The target was ribosome maturation factor RimM.

Target sequence: MLLSVARVSKLFGVEGGVLLNLYTTFPDDFSTEEPLFVKIDSLAVPLFCDRFERRGKTNALATFADIDSARRAEEFIGRELYLEHEDDENDEFYLEDLIGFRVRIGTLKGEITDYYDSEANPLFEVEIGGKRILVPAVEEFIAGIDFEGRTVKMVLPEGLIEL

Starting minibinder sequence: MTEEEIMRKYGIDEEDMEFLIEYFGPEDGKRLSMEENIRFMQILQKYDLNSSEFVRYMMDLVRNR

A model of the two together, with the target as the first chain:
């Protein structure tokens, strides 16, 4: 899965450097050994950084391999940059596959007992302490999935689950 | 069950029922925001709707509309 992590905001220098606006999704441990991707005509094109220097929390200076002039860098102004998310390596799973997994929601522990497929808003049925709770199966509520341990960690506002 | 029958059975007011119908069967395929997903869970708690029976009534309702 490609996750948007930055946008090219403007040129920097005359040798193809750019200033990036970093989204909050941009990892603190980014390595120039990893490609950034730009989408061109729905095709993800890898860009490898020759240099990458953070400037504060929201900006970075970057140069890319094979982009060595401001003229060539101009076509990237305004474009979003993406990273491969590690969870994408096995992103060919279905939400039904999580039935039977343990669930941790804060200090509460439970189990996913069923799944209801709706077009845009799928729901998990979760059993906690003998009670059923319907939880939207959305990325914002799912903090992590451990397939080997068969456990899902969810993050929900407190007070939404009363036992 | 009809919309009115579901509302009567669970005591759901009109505003919350309109939200639930959109949640289960969005006409434009729009993905709901985090705030709307929280509101959904609050409505389920408010009326004690955490049951497979309720889900099936709603899915049948929006499918046959």
């Amino acid at each position: 899965m490609l996750l948007s992590v930055a946008r090219v905001s403007k040129l920097f220098g005359v040798e193809g450097g750019v200033l990036l606006n970093l989204y909050t999704t941009f990892p603190d441990d980014f390595s120039t050994e990893e490609p950034l991707f730009v989408k061109i005509d729905s095709l993800a094109v890898p860009l490898f950084c020759d240099r990458f220097e953070r400037r504060g929390k929201t900006n970075a200076l970057a140069t890319f391999a094979d982009i060595d002039s401001a003229r060539r860098a101009e076509e990237f102004i305004g474009r979003e940059l993406y990273l491969e998310h590690e969870d994408d390596e096995n992103d060919e799973f279905y939400l039904e596959d999580l039935i039977g997994f343990r669930v941790r929601i804060g200090t509460l522990k439970g189990e996913i007992t069923d799944y209801y497929d709706s077009e845009a808003n799928p729901l998990f049925e979760v059993e906690i302490g003998g009670k059923r709770i319907l939880v939207p199966a959305v990325e914002e509520f799912i903090a992590g999935i451990d397939f080997e341990g068969r456990t899902v960690k969810m993050v929900l506002p407190e007070g939404l689950i009363e036992l | 069950m009809t919309e009115e029958e579901i509302m009567r059975k669970y005591g759901i007011d009109e505003e919350d029922m309109e939200f639930l119908i959109e949640y289960f069967g969005p006409e434009d395929g729009k993905r709901l925001s985090m705030e709307e997903n929280i509101r959904f869970m609050q409505i389920l708690q408010k009326y004690d709707l955490n049951s497979s029976e309720f889900v099936r009534y709603m899915m049948d309702l929006v499918r046959n509309r």

All structures and binding effects reported here came from prediction, not measurement.

## Mutant 1: M41W and N50W

The binder's Met41, in helix 3, lay against the target's Val135, Pro136, Phe141, Leu156 and Leu160. Its loop residue Asn50 touched target Ile133 and hydrogen-bonded to the Leu134 backbone. The sequence containing M41W and N50W was predicted to bind far more loosely than the starting design. It could not be placed reliably on RimM. Tryptophan may have been too bulky at either site or both.

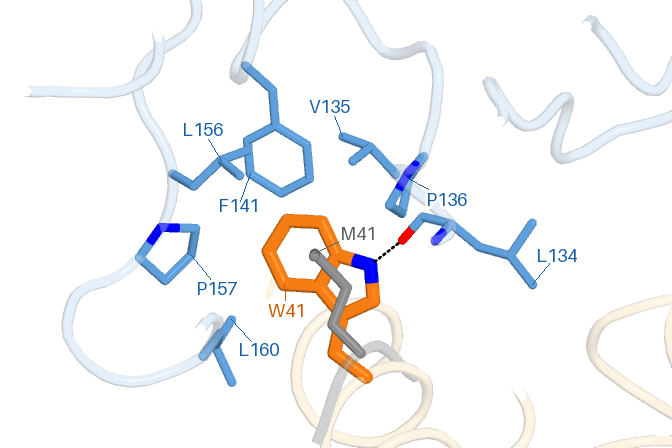
M41W among target residues including Pro136, Phe141 and Leu160, with the old side chain gray, the new one orange and the target's residues blue. Here and below, any dashes link polar atoms that lie close in one sampled model; the description keeps to bonds found in a majority of the models.

## Mutant 2: R31V

R31V replaced a binder loop arginine that had no lasting contact with RimM. The computed binding call was essentially no change. Valine did not engage the target either, which probably explained the tie, and the starting design was kept.

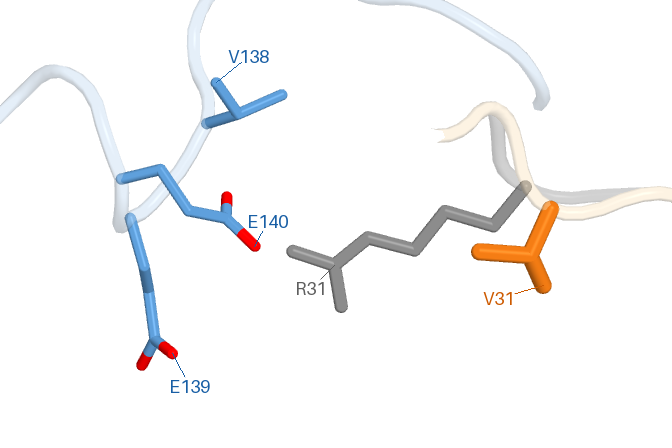
R31V with target Val138, Glu139 and Glu140.

## Mutant 3: K30Q and S52A

The binder's loop residue Lys30 grazed target Ala120, while its Ser52, in helix 4, rested against target Tyr116. For the mutant with K30Q and S52A, predicted binding stayed about the same. Ala52 still met Tyr116, suggesting that this contact did not need the serine hydroxyl, and Gln30 lay clear of RimM. Neither mutation was kept.

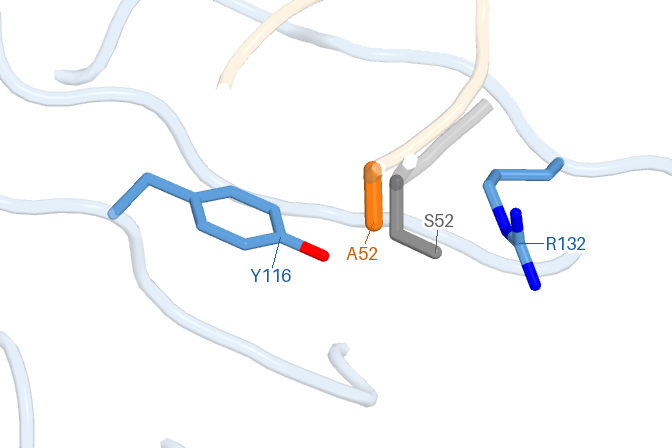
S52A with target Tyr116 and Arg132.

## Mutant 4: M41L and Q42M

M41L changed the binder methionine in RimM's hydrophobic patch, and Q42M replaced a neighbor that touched target Leu160. This sequence was predicted to bind more loosely. Leu41 retained target Pro136, Phe141 and Leu160 but missed Val135 and Leu156. Met42 only brushed Leu160, and binder Ile38 lost target Phe141. Branched leucine may have lacked methionine's reach, although the mutations were not tested separately.

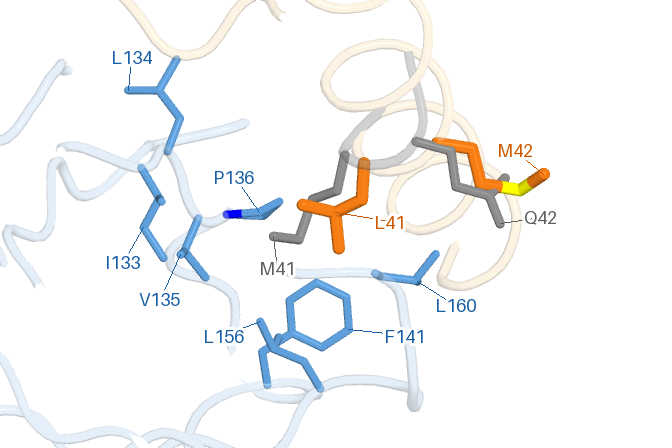
M41L and Q42M with target residues including Val135, Phe141, Leu156 and Leu160.

## Mutant 5: Y23E

Y23E replaced a tyrosine in binder helix 2 that leaned on target Asn121 and Leu123 and hydrogen-bonded to Asn121 through its backbone. The computed call was a loss. Glu23 gave up that bond and merely skimmed target Ser118, Ala120 and Asn121. A charged carboxylate was probably a poor substitute for a ring beside nonpolar Leu123.

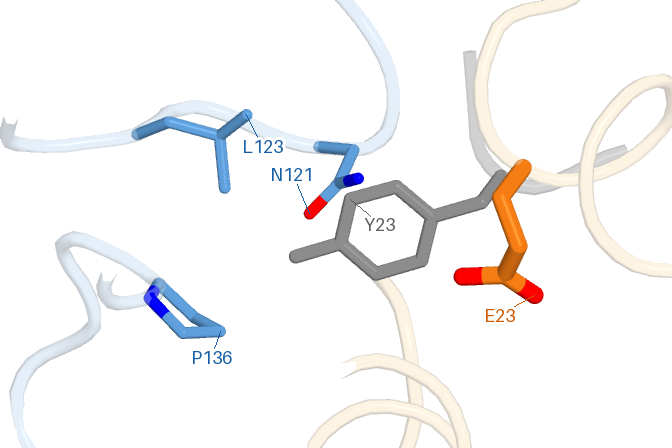
Y23E with target Asn121, Leu123 and Pro136.

## Mutant 6: N50M

N50M removed the binder asparagine that touched target Ile133 and bonded to the Leu134 backbone. Predicted binding deteriorated. Met50 lay against target Arg132 and Ile133, but the hydrogen bond was gone, and the added packing apparently could not replace it.

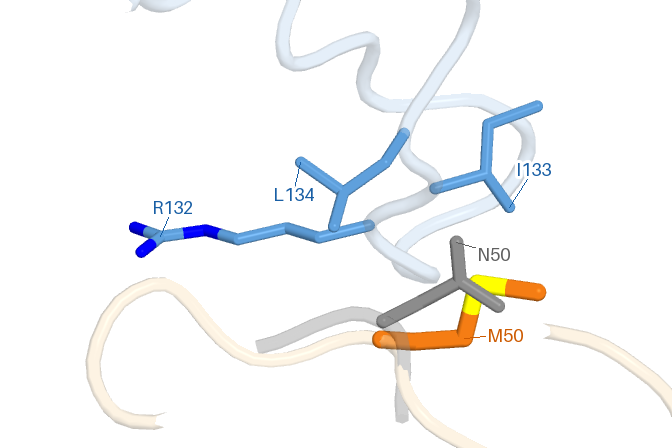
N50M with target Arg132, Ile133 and Leu134.

## Mutant 7: Y23F and L32F

Y23F removed the hydroxyl from the binder ring beside target Asn121 and Leu123, and L32F enlarged a loop residue that also touched Asn121. The sequence containing both was predicted to bind more tightly and became the best design so far.

Phe23 kept tyrosine's contacts and added target Pro136, while Phe32 stayed against Asn121 and gained a backbone hydrogen bond to it. The less polar ring may have suited the nonpolar Leu123 and Pro136, and Phe32 may have settled the loop, but their contributions could not be separated.

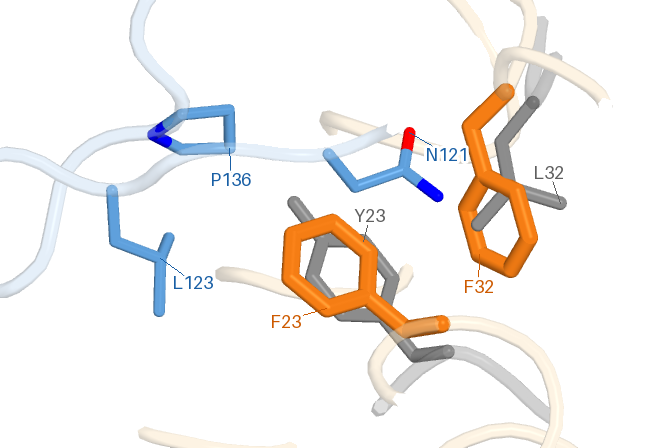
Y23F and L32F with target Asn121, Leu123 and Pro136.

## Mutant 8: F32S and Q45K

F32S removed the new ring beside target Asn121. Q45K replaced a helix 3 glutamine that had initially bonded to target Glu162 and now bonded to the Gly159 backbone. Against the best design so far, the computed call was a loss.

Ser32 hydrogen-bonded to Asn121 but no longer packed against it, and binder Phe23 lost target Leu123 and Pro136. Lys45 kept the Gly159 bond and added a salt bridge to Glu162. The lost packing plausibly outweighed these polar gains.

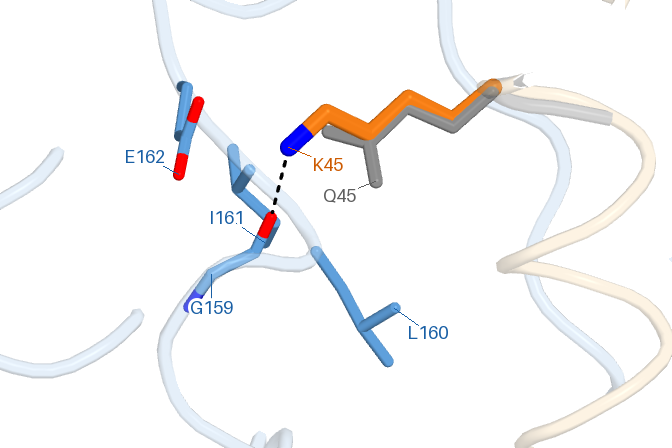
Q45K with target Gly159, Leu160, Ile161 and Glu162.

## Mutant 9: N37H

N37H altered a binder helix 3 residue seated against target Pro136 and Phe141. For this mutant, modelled binding weakened. His37 kept both contacts, reached target Val138 and hydrogen-bonded to Asn121. However, binder Phe32 lost its own bond to Asn121, and Phe23 left target Leu123 and Pro136. The larger side chain seemed to gain contacts at its neighbors' expense.

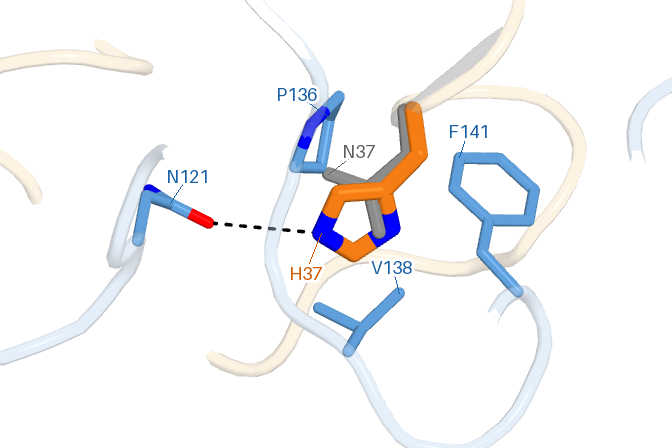
N37H with target Asn121, Pro136, Val138 and Phe141.

## Mutant 10: F24L

F24L shrank a binder helix 2 residue that rested on target Leu123. The resulting sequence was predicted to bind more loosely. Leu24 made a backbone hydrogen bond to target Ser118, but both it and binder Phe23 lost Leu123, and binder Phe32 lost its bond to target Asn121. The ring probably helped seat this whole group.

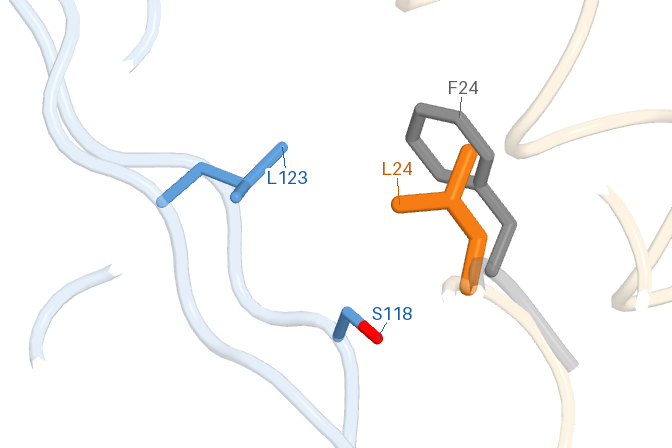
F24L with target Ser118 and Leu123.

## Mutant 11: F40V and L44F

In binder helix 3, Phe40 touched target Leu123 and Pro136, while Leu44 touched target Leu134. The computed call for F40V with L44F was no appreciable change. Val40 fell out of contact, but Phe44 covered both Leu123 and Leu134, so a ring one helical turn away may have compensated. The pair was not carried forward.

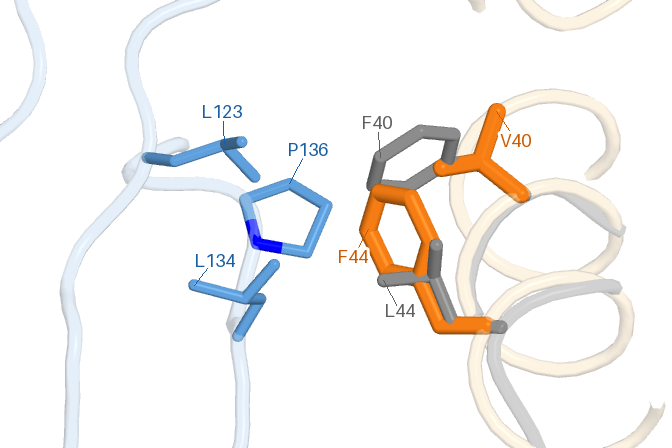
F40V and L44F with target Leu123, Leu134 and Pro136.

## Mutant 12: N50G

N50G stripped the side chain from the binder residue engaging target Ile133 and the Leu134 backbone. Predicted binding deteriorated. Gly50 made only glancing contacts and lost the hydrogen bond, and binder Phe23 and Phe32 also lost contacts. A new salt bridge between binder Asp48 and target Lys131 apparently could not offset a less firmly anchored loop.

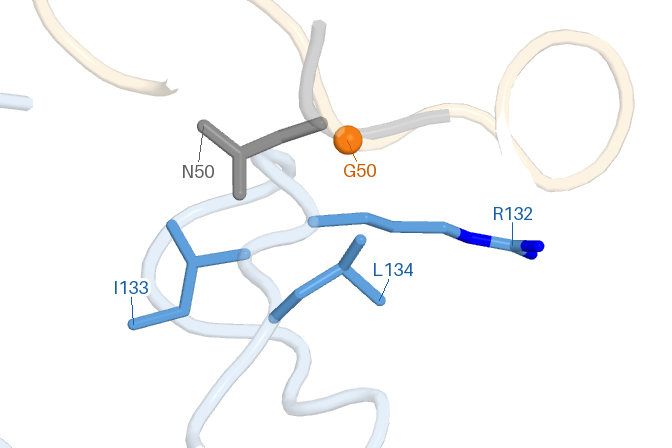
N50G with target Arg132, Ile133 and Leu134.

## Mutant 13: K30R and Q45K

Binder Lys30 brushed target Ala120 and Asn121, and binder Gln45 bonded to the target's Gly159 backbone. The sequence containing K30R and Q45K was predicted to bind about as tightly as the best design so far and was not kept. Arg30 stayed peripheral, while Lys45 held the Gly159 bond and again paired with target Glu162. That salt bridge seemed to add little, perhaps because water competed for the charges. The tie also hinted that F32S had been the costly mutation in mutant 8.

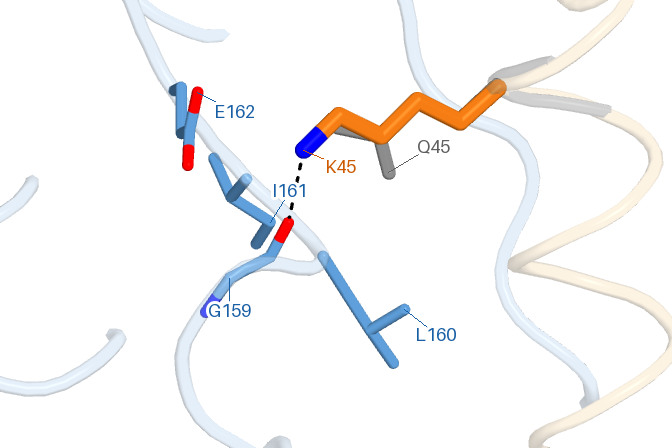
Q45K beside the target stretch from Gly159 to Glu162.

## Mutant 14: N50T

N50T put another small polar residue where binder Asn50 met target Ile133 and Leu134. The computed call was a loss. Thr50 kept neither contact and only grazed target Arg132. Polarity alone seemed insufficient without asparagine's length and amide geometry.

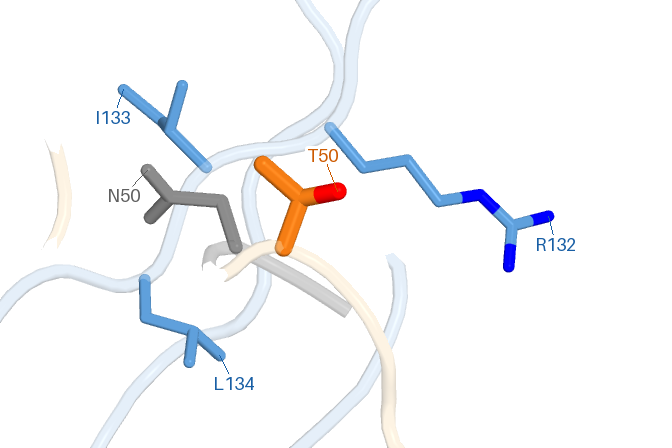
N50T with target Arg132, Ile133 and Leu134.

## Mutant 15: R31K and N50H

R31K changed a binder residue now lightly touching target Ala120 and Asn121, and N50H replaced the asparagine bonded to target Leu134. For this mutant, predicted binding worsened. Lys31 made no lasting contact. His50 lay against target Arg132 and Ile133 without the hydrogen bond, and binder Phe23 and Phe32 lost contacts too. The earlier Asn50 mutants made N50H the likelier cause, though it was not tested alone.

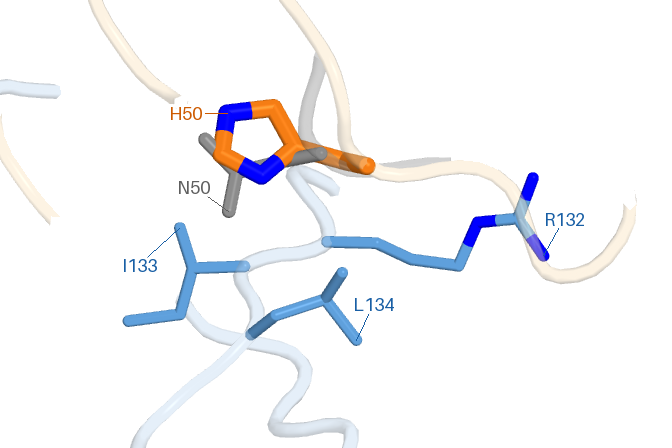
N50H with target Arg132, Ile133 and Leu134.

## Mutant 16: R31P

R31P replaced the same binder arginine at the fringe of target Ala120 and Asn121. This sequence was predicted to bind more tightly and became the best design so far. Pro31 settled against Ala120, although binder Phe40 lost target Pro136 and binder Met41 lost target Leu156. Proline restricts the backbone and may have held the loop in a favorable shape. That would fit the lack of gain from valine, albeit on the starting design.

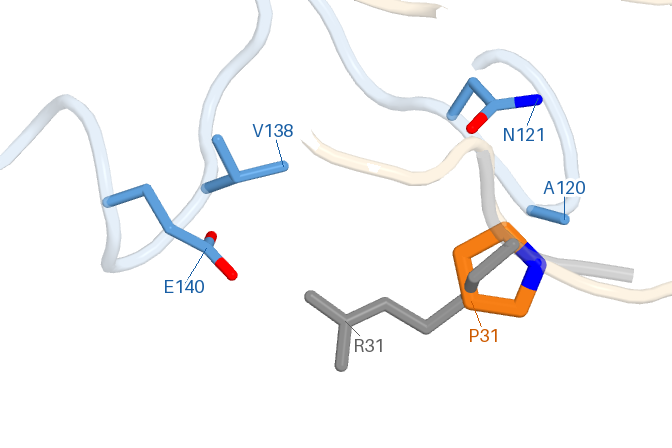
R31P with target Ala120, Asn121, Val138 and Glu140.

## Mutant 17: L20V and S52K

L20V changed a binder helix 2 residue with no consistent target contact, and S52K replaced a serine that now only skimmed target Tyr116 and Glu125. For this mutant, predicted binding improved, and both mutations were kept. Lys52 formed salt bridges with target Asp114 and Glu125 and a hydrogen bond to Tyr116, while Val20 stayed off the interface. A long, positive side chain reaching these acidic residues was the likeliest explanation, but a contribution from L20V could not be excluded.

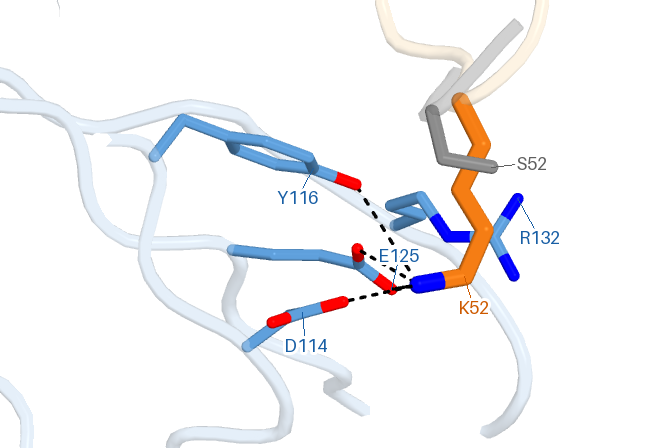
S52K with target Asp114, Tyr116, Glu125 and Arg132.

## The final design and what RimM favored

Mutant 17 was the best design overall. It carried L20V, Y23F, R31P, L32F and S52K, had a confidently modelled interface, and was predicted to bind far better than the starting design.

Final sequence: MTEEEIMRKYGIDEEDMEFVIEFFGPEDGKPFSMEENIRFMQILQKYDLNSKEFVRYMMDLVRNR

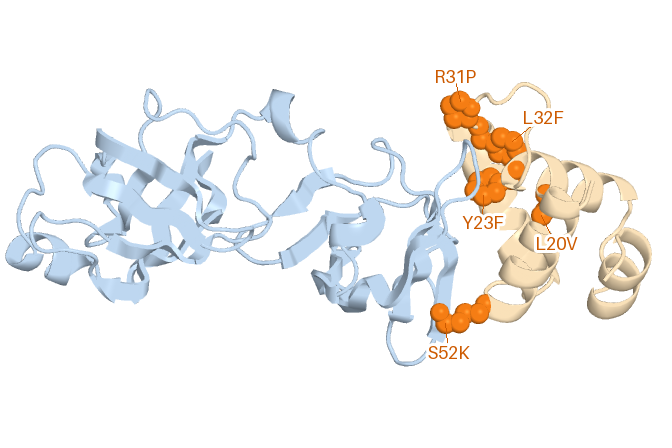
The final complex, with RimM pale blue, the binder pale orange and side chains that differ from the start shown as orange spheres.

The predictions favored a hydrophobic face on binder helix 3, with Met34, Ile38 and a long, flexible Met41 gathered around target Phe141, and a ring at binder position 40 or 44 reaching target Leu123. Along the target's Ala120, Asn121 and Leu123, they favored binder phenylalanines at 23, 24 and 32, with proline at 31. The preferred polar anchors were binder Asn50, against the target's Leu134 backbone, and probably Lys52, against target Asp114 and Glu125. Binder positions 30 and 45 appeared more tolerant of polar substitutions.

The predictions argued against glutamate at binder position 23, leucine at 24, histidine at 37 and every replacement tried for Asn50. Serine at 32 and leucine or tryptophan at 41 also looked unfavorable, though each appeared only in a double mutant. No mutant that pulled binder Phe23 away from target Leu123 was favored, whatever new contacts it gained.